# A nanobody against a prefoldin subunit

The starting design is a 120-residue nanobody that lays its CDR3 loop between the helices and a β-strand of its target, a prefoldin subunit.

Target sequence: MRTTGERMDNMEQLQVVVNEVQSARQQLANLRAQVLELETTLESVKTQPADLALHQQMGGVMVEVSDREALVKELDQTLKALKEHLERFAGREAELLATYDQLKQMLSGSENA

Starting nanobody: QVQLQESGGGLVQAGGSLRLSCAASGSISSFNSMDWDRQAPGKQRELVATIFSDGSTNYADSVKGRFTISRDNAKNTVYLQMNSLKPEDTAVYYCNARKDVLGILEIKYWGQGTQVTVSS

Numbering runs sequentially along each chain, not by an antibody scheme. All structures and outcomes here are computed rather than measured, with each effect judged by comparing predicted interfaces.

The nanobody's Glu106, Lys108 and framework Trp110 form backbone hydrogen bonds with target Gln57, His55 and Ala53, much like neighbouring strands in a sheet. Earlier in CDR3, Val101 and Leu102 rest against a target helix, and Lys99 forms a salt bridge with that helix's Glu37. Every mutation below lies in the nanobody's CDR3, and each trial is compared with the baseline, the best design up to that point.

## The loop beside the target strand

Trial 1 makes Leu105→Thr, and the result is expected to be a stronger binder. Leucine packs against target Leu75, whereas threonine hydrogen-bonds to target Gln56. A small polar side chain may suit this border between helix and strand. Elsewhere, nanobody Trp110 gains a backbone hydrogen bond to target Gln48, while nanobody Gln1 loses contacts. Thr105 enters the baseline.

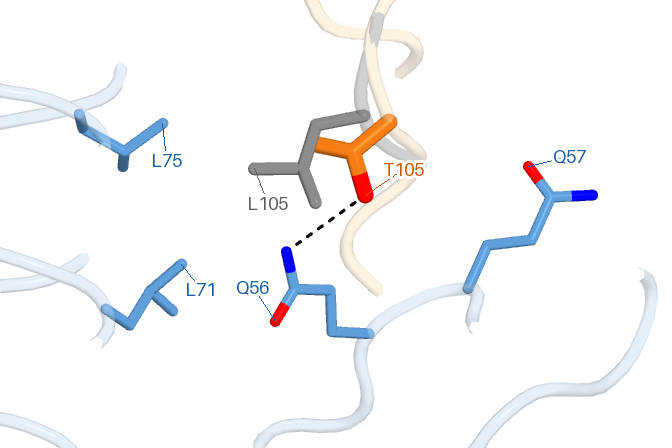
Leu105→Thr near target Gln56 and Leu75, with the old side chain gray, the new one orange and target residues blue. Dashes in these pictures mark polar contacts in a single prediction; only those that persist from model to model count as bonds in the text.

With Ile107→Ser, trial 2 is expected to give a much weaker binder. Isoleucine only grazes its target neighbours, among them Val45, Leu54 and Leu71, yet the serine variant cannot be placed reliably. The isoleucine probably fills a hydrophobic space that a small hydroxyl group leaves open.

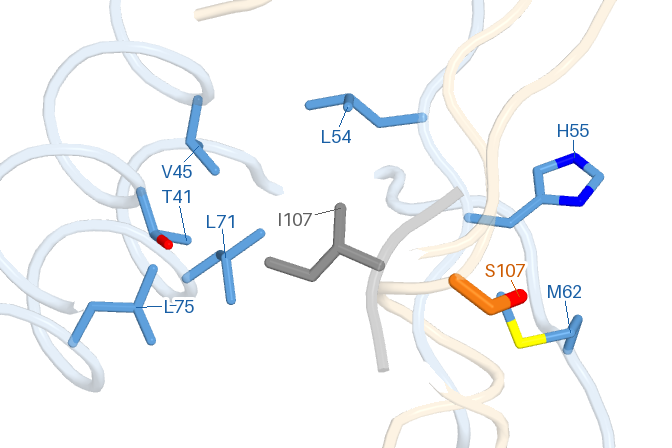
Ile107→Ser overlaid on the baseline pose, with target Val45, Leu54 and Leu71.

## The loop facing the helices

Trial 3, Ile104→Leu, leaves predicted binding about the same. Both isomers just brush target Thr78, so branching seems to matter little in this pose. The baseline keeps isoleucine.

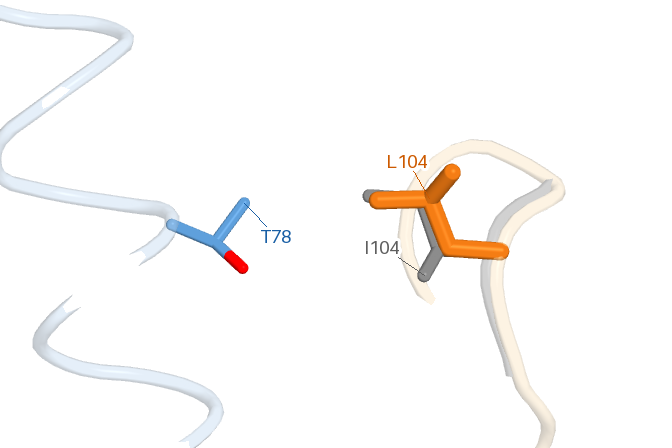
Ile104→Leu beside target Thr78.

Asp100→Arg, in trial 4, is expected to make a weaker binder. Either residue has only marginal contact with target Glu37, and arginine forms no salt bridge despite its complementary charge. The contacts do not explain the decline.

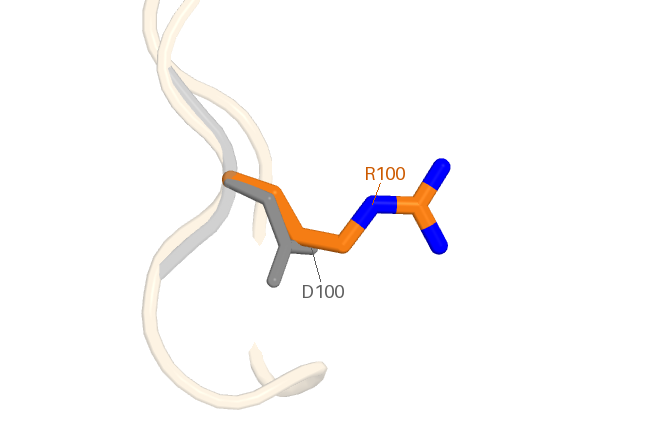
Asp100→Arg, with no target residue close enough to be drawn.

Trial 5 introduces Val101→Trp, and a much weaker binder is expected. Valine rests on target Thr41, while tryptophan also reaches Leu38, Leu75 and Thr78. However, nanobody Thr105 and Trp110 lose their hydrogen bonds to target Gln56 and Gln48, even as the nanobody's N-terminus regains contacts. The bulky ring may push the loop out of position.

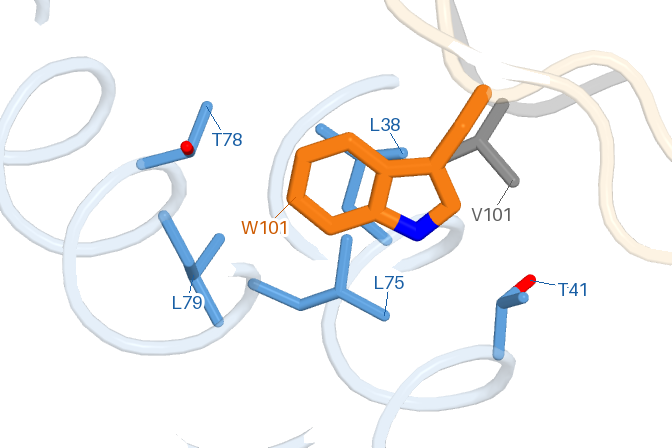
Val101→Trp among target Leu38, Thr41, Leu75 and Thr78.

In trial 6, Asp100→Asn makes no appreciable difference to predicted binding. Like aspartate, the similarly sized amide scarcely reaches target Glu37, suggesting that the negative charge is dispensable. Asp100 stays.

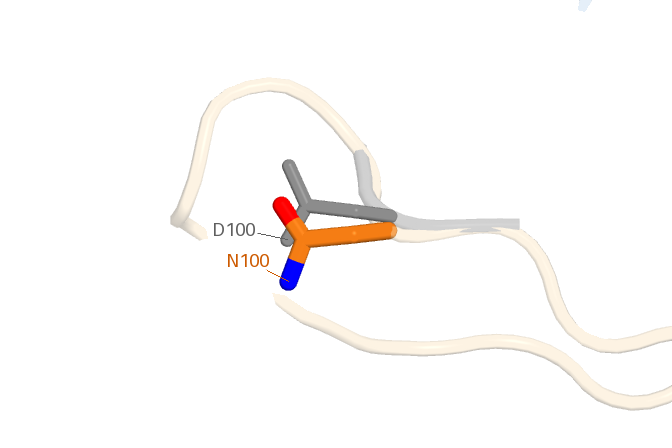
Asp100→Asn, with no target residue near enough to appear.

Trial 7 combines Val101→Leu with Leu102→Glu, and the pair is expected to yield a stronger binder. Leu101 extends valine's contact with target Thr41 to Glu37 and Leu38. Position 102 gives up packing on those two residues and Gln34, and instead makes a backbone hydrogen bond with Gln34. Nanobody Ile104 settles against target Thr78, and the N-terminus regains hydrogen bonds, though Trp110 loses its bond to target Gln48.

Leu101 plausibly takes over the hydrophobic role, leaving position 102 free to be polar, but neither mutation can be credited alone. Both join the baseline.

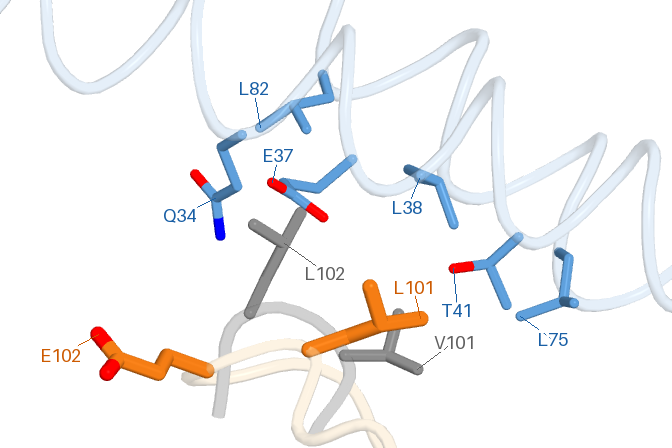
Val101→Leu and Leu102→Glu with target Gln34, Glu37, Leu38 and Thr41.

## Across the helix and strand surfaces

Trial 8 pairs Ile104→Met with Tyr109→Trp and is expected to produce a much weaker binder. In the baseline, Ile104 packs on target Gln34 and Thr78, while Tyr109 hydrogen-bonds to target Ser44 and lies against Gln48 and Leu54. The variant has no dependable pose. Either the flexible methionine or the larger ring could be responsible.

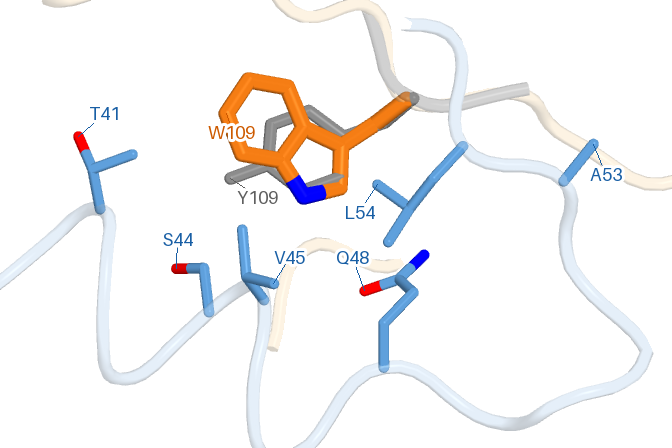
Tyr109→Trp near target Ser44, Gln48 and Leu54.

Thr105→Leu and Lys108→Gln, together in trial 9, are also expected to give a far weaker binder. Leucine lacks the hydroxyl that bonds to target Gln56, and glutamine shortens a side chain that lies on target Met62. Lys108's bond to target His55 uses the backbone, so it does not inherently require lysine. With no reliable pose, the two effects cannot be separated.

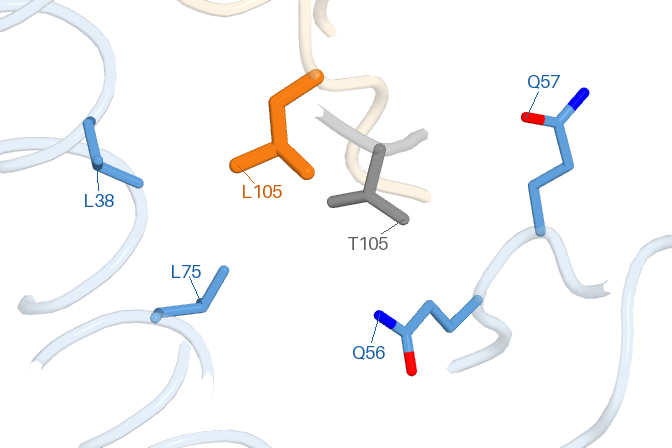
Thr105→Leu overlaid on the baseline pose, with target Gln56 and Leu75.

For Leu101→Ile, trial 10 predicts essentially unchanged binding. Isoleucine keeps target Glu37 and Leu38 but leaves Thr41. Nanobody Ile104 shifts from target Thr78 to Leu38, while Thr105 and Glu106 add contacts with target Leu75 and Gln57. These rearrangements appear to balance out, and Leu101 is retained.

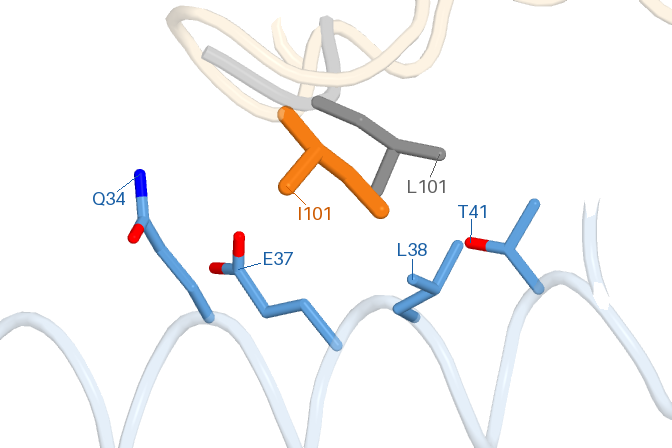
Leu101→Ile against target Glu37, Leu38 and Thr41.

Trial 11 tries Leu101→Glu, for which the expectation is a much weaker binder. Leucine's packing on target Glu37, Leu38 and Thr41 gives way to an uncertain pose. A carboxylate here would probably be partly buried beside Leu38 and repelled by Glu37.

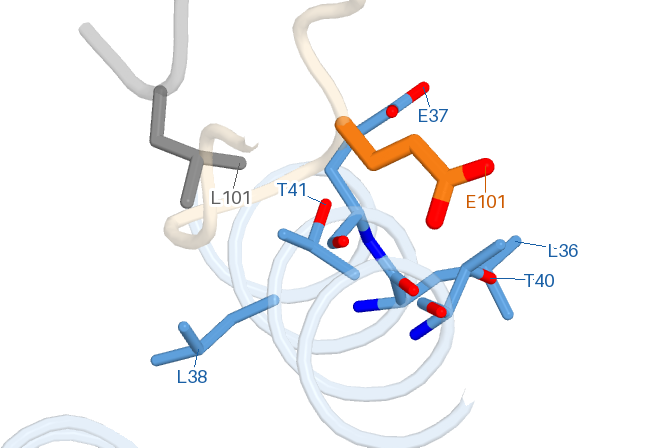
Leu101→Glu overlaid on the baseline pose, with target Glu37, Leu38 and Thr41.

The Ile104→Asn variant of trial 12 is expected to be a far weaker binder. Isoleucine sits against target Gln34 and Thr78, with Leu38 and Leu82 nearby, and the asparagine variant cannot be positioned with confidence. A short amide is likely a poor match for this largely nonpolar patch.

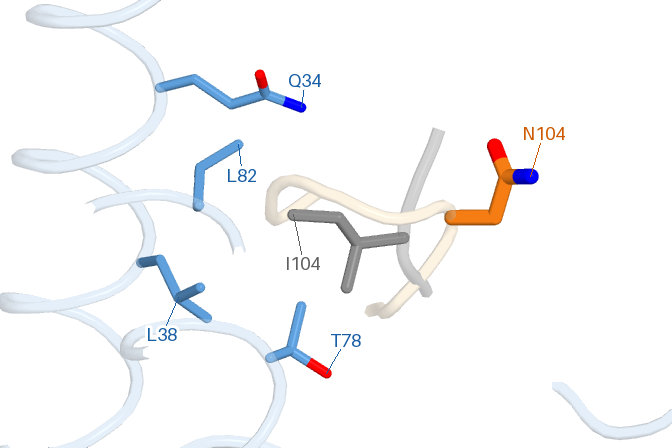
Ile104→Asn overlaid on the baseline pose, with target Gln34, Thr78 and Leu82.

Trial 13 joins Leu101→Val to Tyr109→Phe, and predicted binding holds about level. Valine keeps target Glu37 and Leu38 but loses Thr41. Phenylalanine gives up the hydrogen bond to target Ser44, preserves the ring's packing and adds Val45. Neighbouring loop residues shift as in trial 10, and the N-terminus loses hydrogen bonds. The tyrosine hydroxyl seems dispensable, at least in this pairing, and the baseline stands.

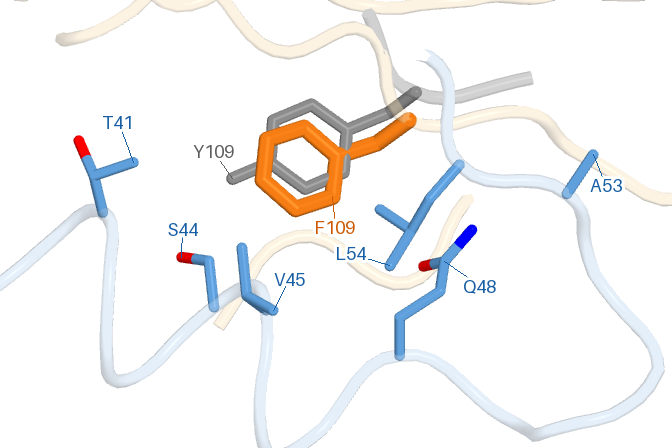
Tyr109→Phe among target Ser44, Val45, Gln48 and Leu54.

## The strand pairing and the turn leading into it

Trial 14 makes Glu106→Tyr and Lys108→Met, with a much weaker binder expected. The original residues pair through their backbones with target Gln57 and His55, and pack on Gln57 and Met62. No trustworthy pose emerges for the variant. Replacing charged residues with more hydrophobic ones may disturb the pairing, though either mutation could dominate.

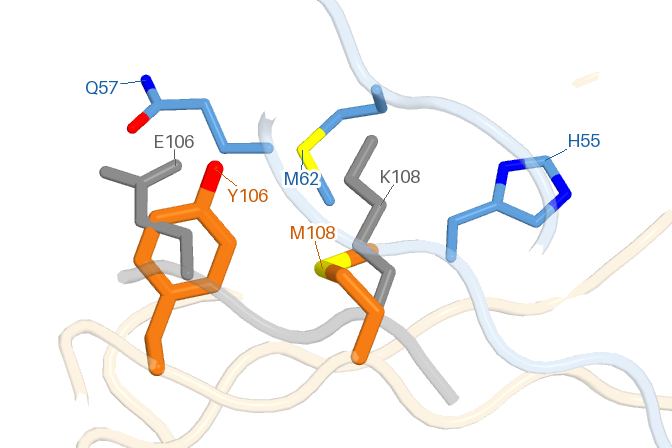
Glu106→Tyr and Lys108→Met overlaid on the baseline pose, with target His55, Gln57 and Met62.

In trial 15, Ile107→Met with Lys108→Leu is likewise expected to be a much weaker binder. Ile107 packs on target Gln56 and Leu71 in this baseline, and Lys108 on Met62, but the variant's placement is unresolved. Both replacements are hydrophobic, so that property alone seems insufficient for this pair of positions.

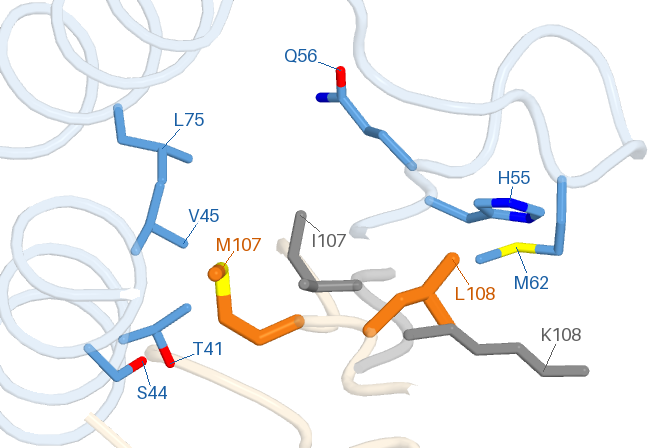
Ile107→Met and Lys108→Leu overlaid on the baseline pose, with target His55, Gln56 and Met62.

Trial 16 tests Ile107→Gln, and the prediction is a far weaker binder. Isoleucine's contacts with target Gln56 and Leu71 have no reliably modelled counterpart in the variant. Serine, methionine and glutamine all lack isoleucine's β-branched hydrocarbon, which may both fill the space and favor a strand conformation.

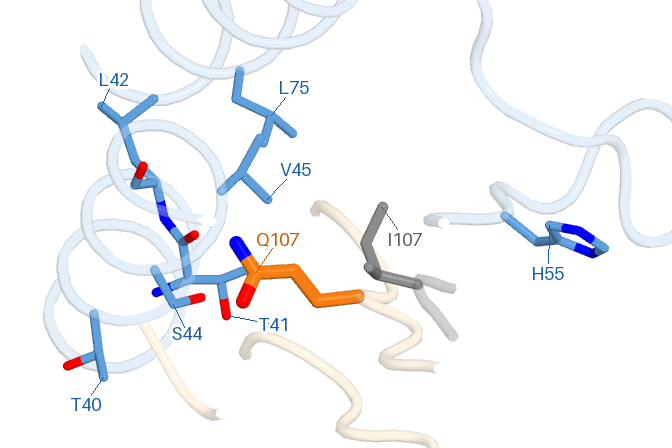
Ile107→Gln overlaid on the baseline pose, with target Thr41, Val45 and Leu75.

Ile104→Leu returns in trial 17, and this time a much weaker binder is expected. The variant has no convincing pose, although the same mutation is neutral in trial 3. Since trial 7, Ile104 packs against target Gln34 and Thr78, and the closer fit may make its exact shape matter. Tolerance in one background need not carry over to another.

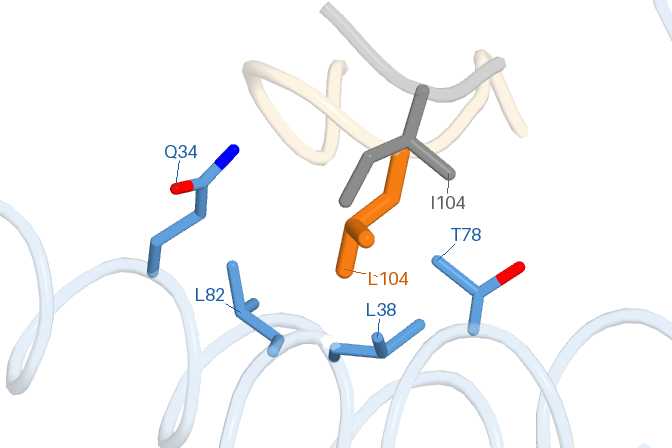
Ile104→Leu overlaid on the baseline pose, with target Gln34, Leu38 and Thr78.

Trial 18, Thr105→Asp, is expected to yield a far weaker binder. Threonine hydrogen-bonds to target Gln56, whereas the aspartate variant finds no clear placement. Aspartate is small and polar too, but it cannot donate a side-chain hydrogen bond, and its charge may be unwelcome near target Glu74.

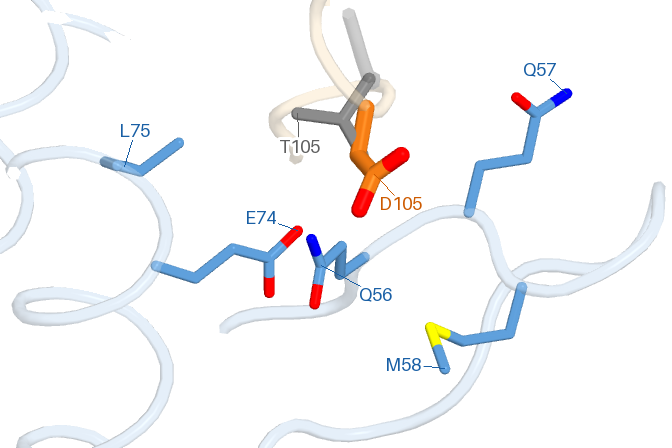
Thr105→Asp overlaid on the baseline pose, with target Gln56, Glu74 and Leu75.

With Thr105→Ile in trial 19, the design is expected to be a much weaker binder. Isoleucine keeps the β-branch but lacks the hydroxyl that bonds to target Gln56, and the pose becomes uncertain. Taken with leucine and aspartate, this suggests a preference for a small, neutral hydrogen-bonding side chain.

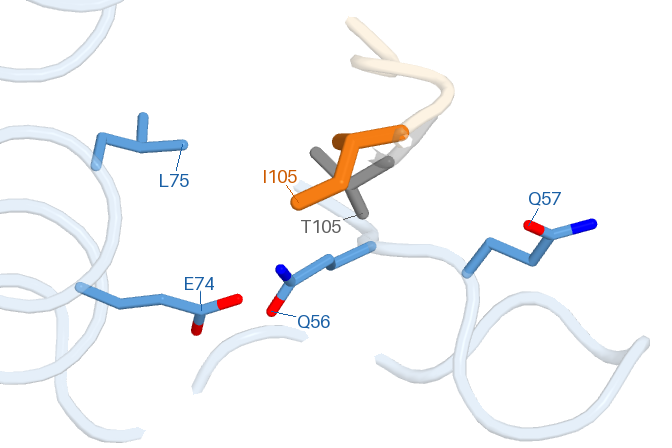
Thr105→Ile overlaid on the baseline pose, with target Gln56 and Leu75.

## The whole interface

The best design is the baseline from trial 7, carrying Val101→Leu, Leu102→Glu and Leu105→Thr. It is expected to be a much stronger binder than the starting nanobody, though its interface is predicted with only moderate confidence.

Final nanobody: QVQLQESGGGLVQAGGSLRLSCAASGSISSFNSMDWDRQAPGKQRELVATIFSDGSTNYADSVKGRFTISRDNAKNTVYLQMNSLKPEDTAVYYCNARKDLEGITEIKYWGQGTQVTVSS

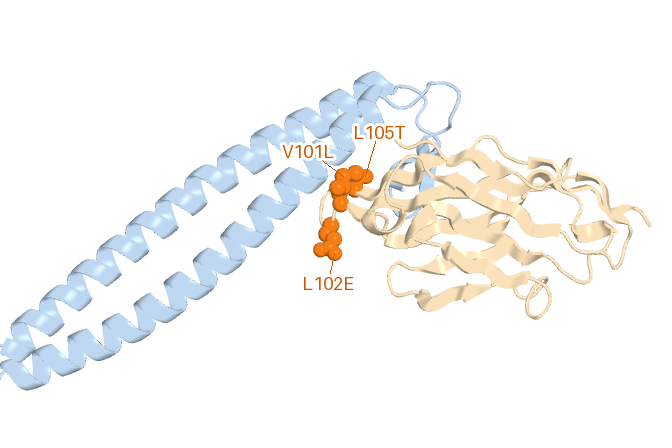
The final complex, with the target pale blue, the nanobody pale orange and the side chains that differ from the start as orange spheres.

The predictions favor a CDR3 that pairs with the target strand while setting aliphatic side chains against the helices. Nanobody Glu106, Lys108 and Trp110 carry the backbone pairing, and Lys99 supplies the salt bridge to target Glu37. None is mutated alone, so their side-chain requirements remain open, although every variant that replaces Lys108 fares poorly.

Nanobody position 101 favors a medium-sized aliphatic residue against target Leu38, with glutamate accommodated next door at 102. Positions 104 and 107 favor isoleucine, and 105 favors threonine bonded to target Gln56. Position 109 suits tyrosine, or apparently phenylalanine, against target Ser44 and Leu54.

The predictions argue against arginine at 100, tryptophan or glutamate at 101, and polar replacements at 104 and 107. They also disfavor aspartate or larger hydrophobic residues at 105, and even leucine at 104 once that position packs against the target.